Designing a minibinder against a Bacillaceae DUF2573 protein

The binder covers a helical surface of a DUF2573 domain-containing protein from Bacillaceae, where aromatic and aliphatic side chains lie among polar and charged ones, many of them lysines. All structures and binding effects here are computed predictions, not experimental measurements.

Target sequence: MNDQFTEQFDGLIEKYTELLTGENDFELQEKVRYWALYSYIAKSMPALAKHWNATYPEAKQDMIKLIQEIKKLNDDYREQKEKA

Starting minibinder, 93 residues: MSKSEENYLKMLKLGEKLIKNLKDNGYSDKDVLRVSSEAYTVVGSLYEDGAASDDAVKKLAKIVKKVGKGKYASATDIVQDINFLANEMVLAN

Here is the predicted structure of the unmutated complex.
């Protein structure tokens, strides 16, 4: 069933989000999806990412905010674990 | 030599220091290879894309220093910070 793959992959994203940030809020999971794919594209095809950033400056700013949010959550989660 | 070439050379030296700091903090040979491979890939990409800025050097130096202080729980966390650095530099350019 096509829905089974979707549900199983959604579960992967949920666990990845939790391991990365300590949270699994649904909205955050969607941000992690965008970030992860952007990161891969920027690394493997940097000219495409650069062109996209220049073409859509509002989307670029949204990506910056999204990365900053994920990085802060990751930093805070790691700091919390290091105190233990 | 250009500023970009100067910064590239600085980041290559930071990669050497990263390897030393990883070994000093007890990372396995496998993890040293994993982290250093990621760092040198990012450094080369930044230089090739014209993003080998003073800020890139500063941010890489912070990661290297944090490794030396034993502030990372795992090689995975170090790789994640290197990837955040790469993202930030691409978006700043």
């Amino acid at each position: 069933m096509n829905d089974q793959f979707t549900e199983q992959f959604d579960g992967l994203i949920e666990k990845y989000t939790e391991l990365l940030t300590g949270e699994n809020d649904f909205e955050l999971q969607e941000k992690v999806r965008y970030w992860a794919l952007y990161s891969y594209i920027a690394k493997s095809m940097p000219a495409l990412a650069k062109h996209w950033n220049a073409t859509y400056p509002e989307a670029k700013q949204d990506m910056i905010k999204l990365i900053q949010e994920i990085k802060k959550l990751n930093d805070d989660y790691r700091e919390q674990k290091e105190k233990a | 030599m250009s500023k970009s070439e100067e910064n590239y050379l600085k980041m290559l030296k930071l990669g050497e220091k990263l390897i030393k700091n990883l070994k000093d903090n007890g990372y396995s040979d496998k993890d040293v290879l994993r982290v250093s491979s990621e760092a040198y890939t990012v450094v080369g990409s930044l230089y090739e894309d014209g993003a080998a800025s003073d800020d890139a050097v500063k941010k890489l130096a912070k990661i290297v220093k944090k490794v030396g202080k034993g502030k990372y729980a795992s090689a995975t966390d170090i790789v994640q910070d290197i990837n955040f650095l790469a993202n930030e530099m691409v978006l700043a350019n």

Each design makes one substitution in the baseline, the best design so far. A substitution is carried forward only when its design becomes the new baseline.

What does N93Q do at the binder's tail, where asparagine grazes target K50? It is predicted to be neutral. Q93 makes a backbone hydrogen bond to target K60, which apparently adds little at this loop position.

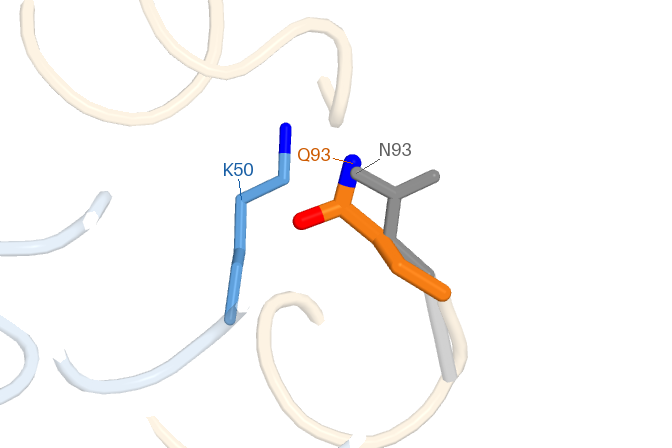
N93Q near target K50, with the old side chain gray, the new one orange and target residues blue. Throughout, dashed lines are the polar contacts of just the one model drawn; some don't hold up in repeat predictions, and the text doesn't count them.

Binder A86, in helix 4, has no lasting contact with the target, so what follows from A86H? The predicted gain is large, and this design becomes the baseline. H86 rests against target A42 and K43, while binder T41 and N83 also pick up contacts with K43. The ring probably fills a gap and helps enclose the lysine.

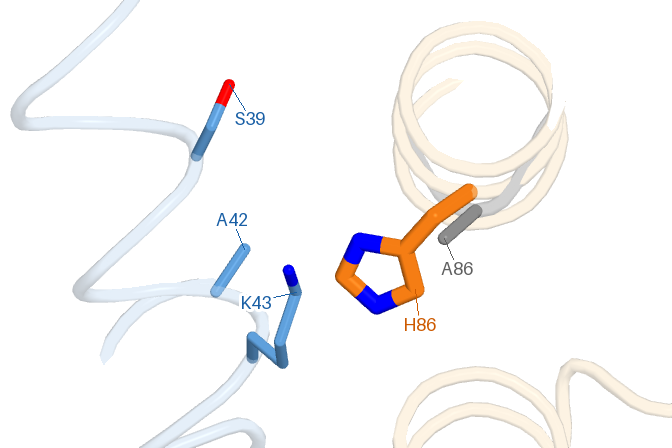
A86H with target S39, A42 and K43.

How does T41W fare in helix 2, where the binder's threonine now lies against target K43? It is predicted to diminish binding. Tryptophan touches the same lysine and finds no new partner, so its bulk may simply crowd the site.

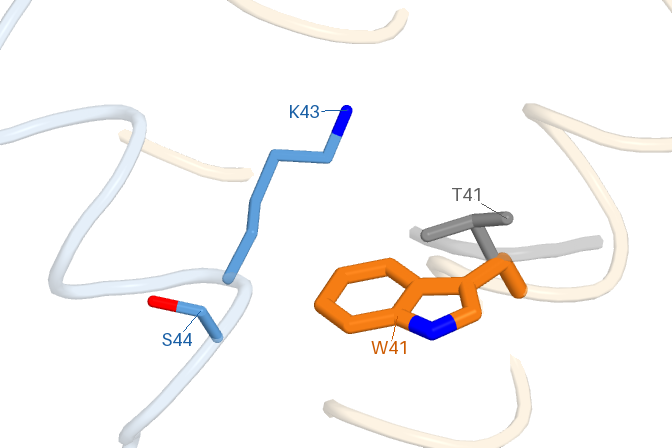
T41W with target K43 and S44.

Binder N83, in helix 4, hydrogen-bonds to target K43; what happens with N83W? By the model, this design is less likely to bind. The ring meets target W35, S39 and K43, but the hydrogen bond disappears, suggesting that a compact polar partner suits this spot better than broad packing.

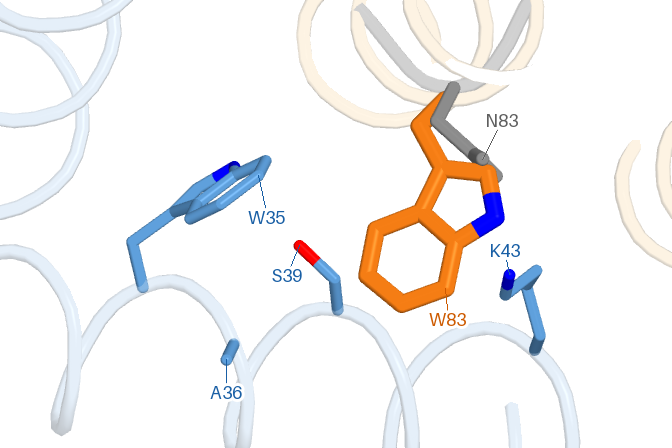
N83W with target W35, A36, S39 and K43.

What is the effect of D49A, where the binder's helix 2 aspartate sits against target P46? It is predicted to be beneficial and joins A86H in the baseline. Alanine only brushes target P46 and K50, so added packing is an unlikely explanation. Removing a charge from beside the nonpolar proline may lower the cost of shedding water.

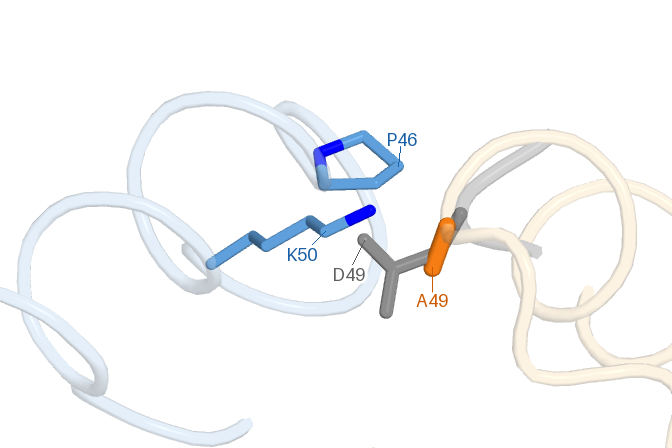
D49A with target P46 and K50.

Binder N87, in helix 4, hydrogen-bonds to target W35 and S39 and touches I67; how does N87I compare? The result is a predicted loss. Isoleucine lies against target Y38, S39 and I67, but its side chain cannot hydrogen-bond, and it probably leaves the indole NH and serine hydroxyl without a partner.

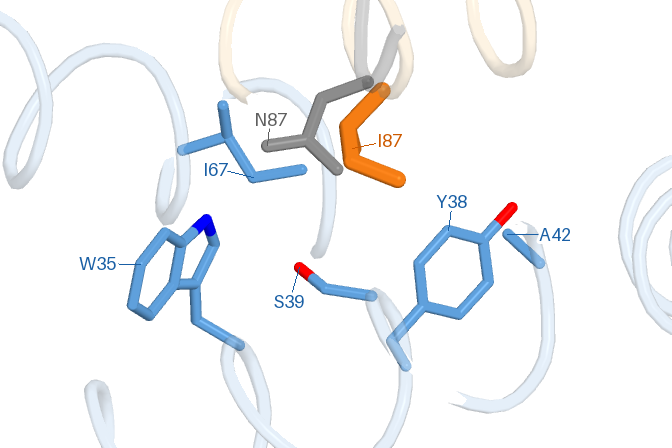
N87I with target W35, Y38, S39, A42 and I67.

What comes of F84I, in helix 4, where the binder's phenylalanine nestles among target W35, I70, K71 and N74? It is predicted to be strongly deleterious. Isoleucine keeps W35 and K71 but loses I70 and N74. Hydrophobic character alone seems insufficient without the ring's reach and flat face.

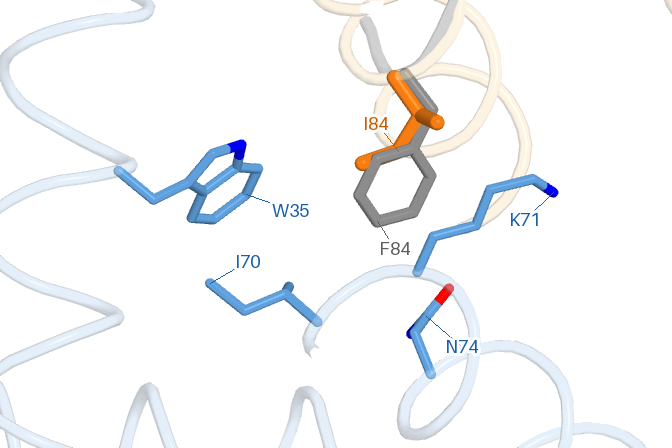
F84I with target W35, I70, K71 and N74.

Binder E38, in helix 2, forms a salt bridge with target K43, so what does E38R do? It is predicted to diminish binding. Arginine puts a positive charge beside the lysine, and binder N83 loses its hydrogen bond there too. Trading attraction for repulsion is the likely cause.

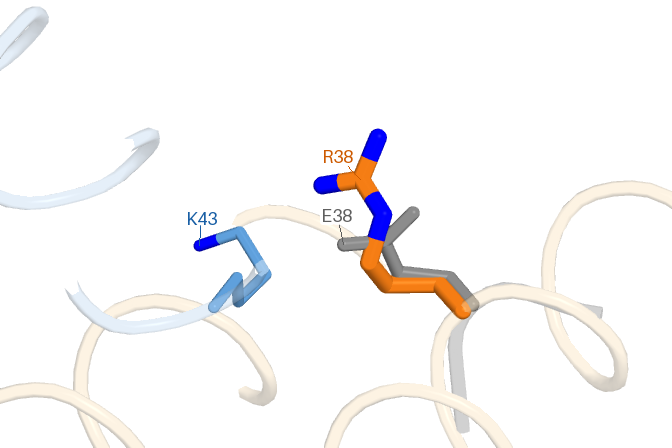
E38R with target K43.

What about E88Q, where the binder's helix 4 glutamate leans on target K71? Predicted binding is essentially unchanged. Glutamine leans on the same lysine, which suggests that this contact does not depend on a negative charge.

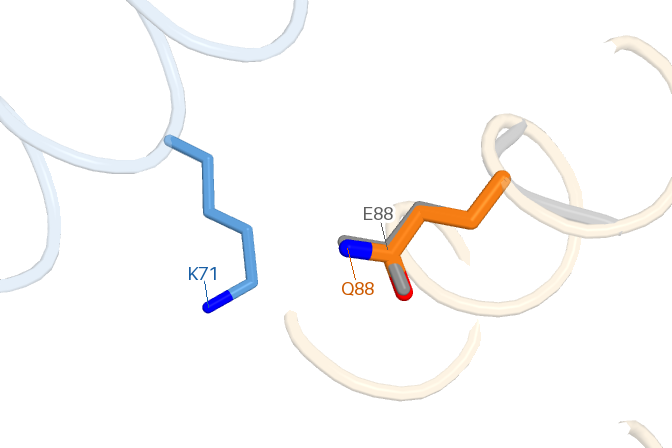
E88Q with target K71.

Binder Q80, in helix 4, touches target L20 and W35; how does Q80F turn out? The model finds it about as likely to bind as the baseline. Phenylalanine retains L20 but not W35, so its greater hydrophobicity apparently brings no net advantage.

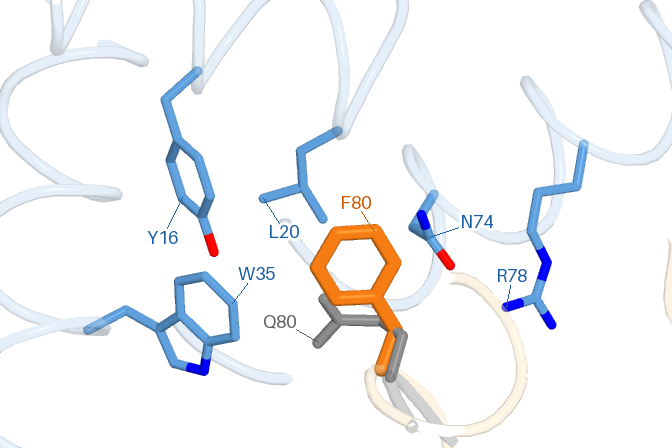
Q80F with target Y16, L20, W35, N74 and R78.

What happens with A49K, given that the binder's alanine only skims target P46 and K50? The predicted loss is large. Lysine presses against both, while binder S45 loses its hydrogen bond to the target K43 backbone and binder D77 its salt bridge to target R78. A long, positive side chain beside K50 may push the binder out of position.

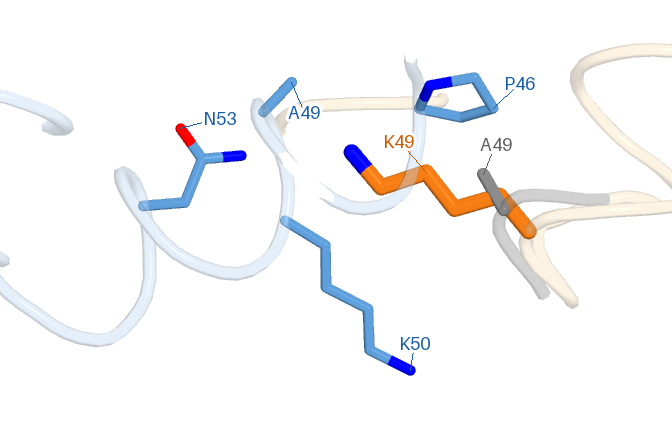
Binder A49K with the target's P46, A49, K50 and N53.

Binder V42, in helix 2, makes only glancing contact with target K43; what does V42Q bring? It is predicted to be deleterious. Glutamine contacts the lysine more fully, but the hydrogen bond from binder N83 is lost, so it may disturb the arrangement around K43.

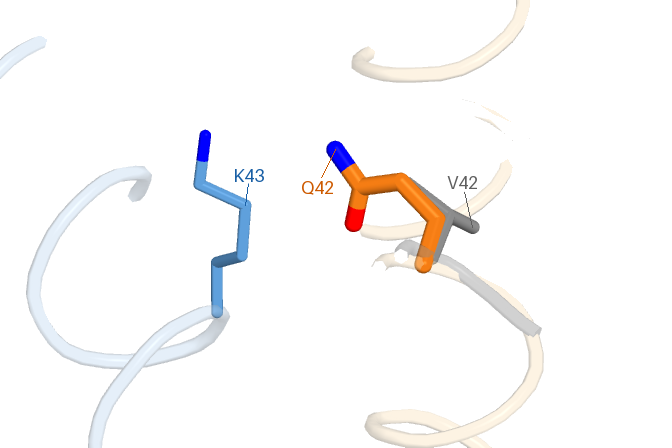
V42Q with target K43.

How does S45E fare, where the binder's helix 2 serine touches target K43 and hydrogen-bonds to the backbone of A42 and K43? By the model, binding becomes less likely. Glutamate forms a salt bridge with K43, but the backbone bonds go, as do the contacts of binder T41 with target K43 and binder E48 with target P46. The small hydroxyl probably allows a closer fit.

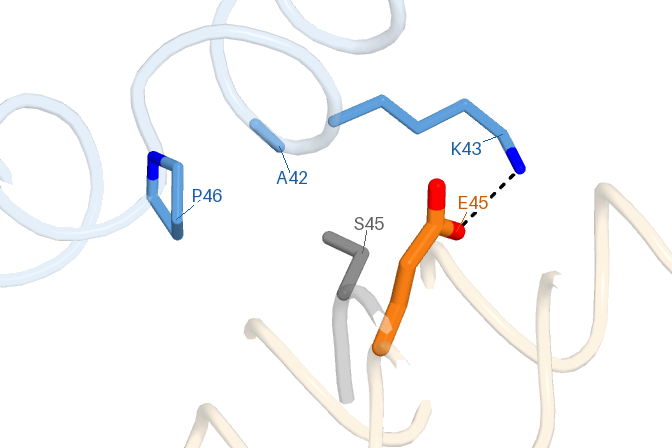
S45E with target A42, K43 and P46.

Binder V90, in helix 4, just reaches target Y38, A42 and N53; what is the effect of V90S? It is predicted to be neutral. Backbone hydrogen bonds appear from S90 to target N53 and from binder A49 to target K50, perhaps offsetting the little packing that valine supplies.

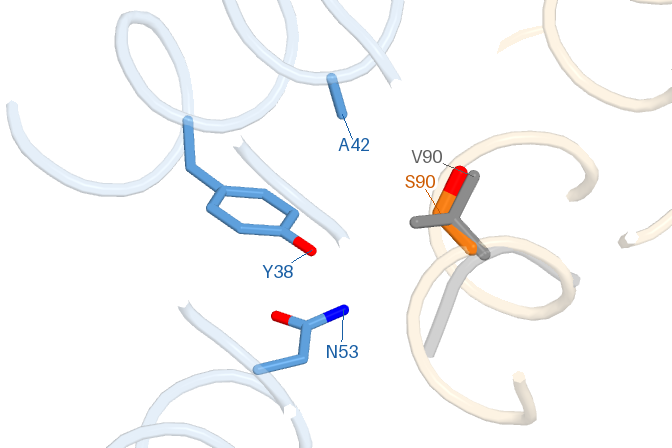
V90S with target Y38, A42 and N53.

What does F84Q do in place of the binder ring that contacts target W35, I70, K71 and N74? It is predicted to diminish binding sharply. Glutamine keeps only W35 and K71, and binder N87 loses its hydrogen bond to W35. As with isoleucine, the likely problem is poor coverage of the patch.

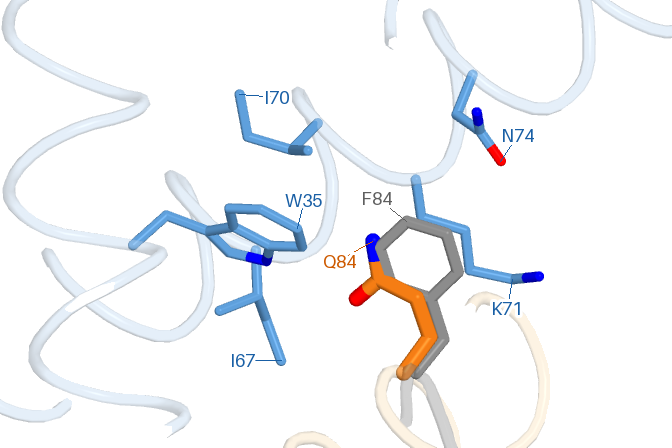
F84Q with target W35, I67, I70, K71 and N74.

How does V90M compare with the binder's valine and its light touch on target Y38, A42 and N53? It is predicted to boost binding and enters the baseline. Methionine settles against target A42 and P46 and makes a backbone hydrogen bond to N53. Serine makes that bond without a predicted gain, so the longer nonpolar side chain is probably what helps.

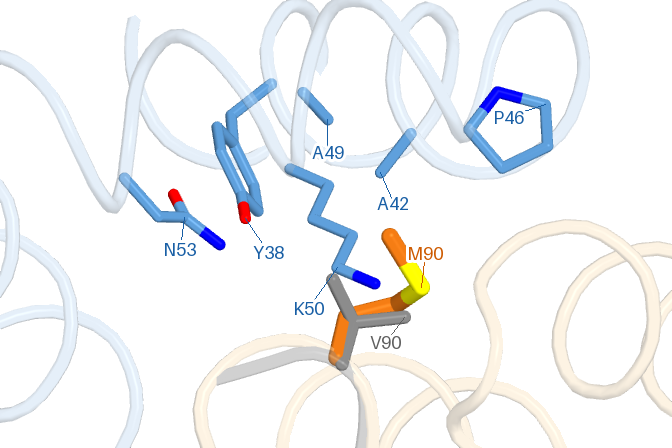
V90M with target Y38, A42, P46, A49, K50 and N53.

Binder L91, in helix 4, now rests on target Y38, K60 and I64; what follows from L91I? There is no clear predicted gain or loss. Isoleucine keeps those partners and adds target M63 and I67, yet the two similar side chains seem to serve equally well.

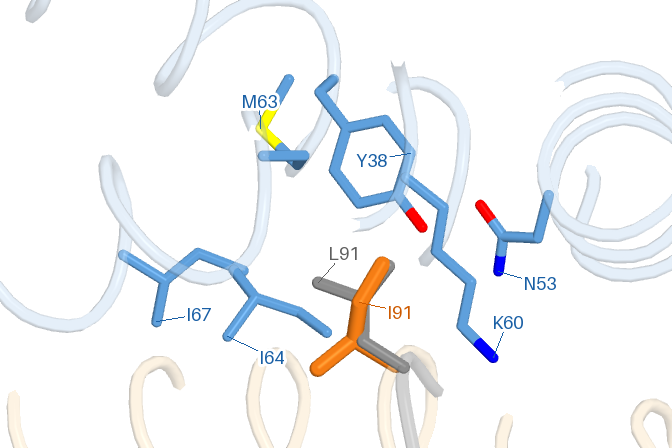
L91I with target Y38, N53, K60, M63, I64 and I67.

What comes of F84E, where the binder's phenylalanine still lies against target W35, I70, K71 and N74? It is predicted to be deleterious. Glutamate touches only K71, and binder N87 loses its hydrogen bond to W35, again pointing to the missing ring. The contacts do not explain why the loss is milder than with isoleucine or glutamine, though the baseline differs.

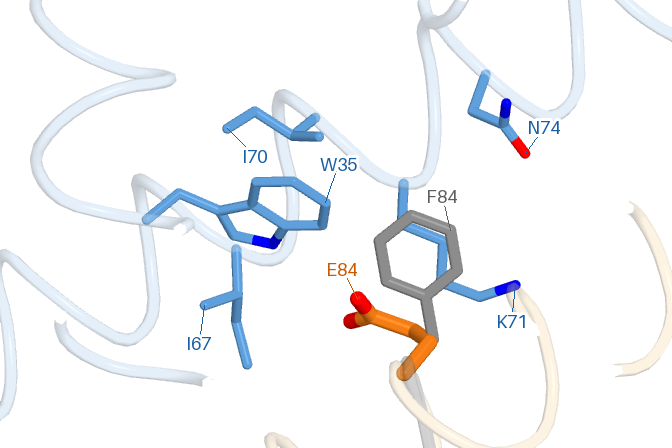
F84E with target W35, I67, I70, K71 and N74.

The best design overall carries D49A, A86H and V90M. By the model, it is far more likely to bind than the starting design, and its interface is predicted with confidence.

Its sequence: MSKSEENYLKMLKLGEKLIKNLKDNGYSDKDVLRVSSEAYTVVGSLYEAGAASDDAVKKLAKIVKKVGKGKYASATDIVQDINFLHNEMMLAN

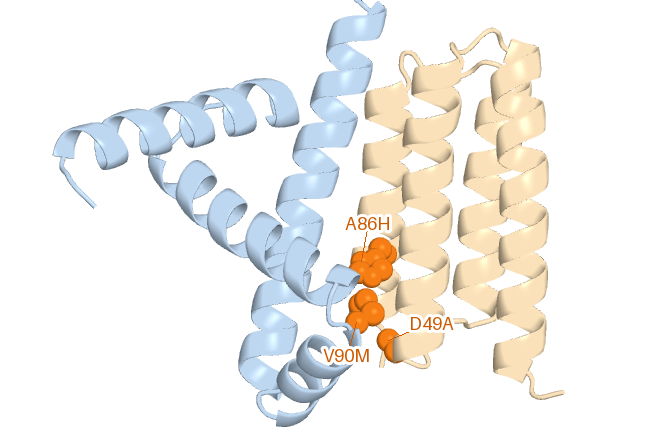
The whole final complex, with the target pale blue, the binder pale orange and the side chains changed by D49A, A86H and V90M as orange spheres.

Against this target, the predictions favor an interface carried by binder helix 4 and supported by helix 2. On helix 4, they call for an aromatic ring at 84 spanning target W35, I70, K71 and N74, and an amide at 87 that hydrogen-bonds to target W35 and S39. Binder position 90 suits a long nonpolar side chain reaching target A42 and P46, while 91 accepts leucine or isoleucine. Target K43 is best surrounded by the binder's acidic E38, compact T41 and V42, hydrogen-bonding S45 and N83, and the ring of H86. Binder position 49 does best small and uncharged, whereas 80, 88 and 93 tolerate the substitutions tried.

The predictions argue against removing the ring at 84, placing positive charges beside target K43 or K50, enlarging the small helix 2 residues around K43, and trading well-placed hydrogen bonds for hydrophobic bulk.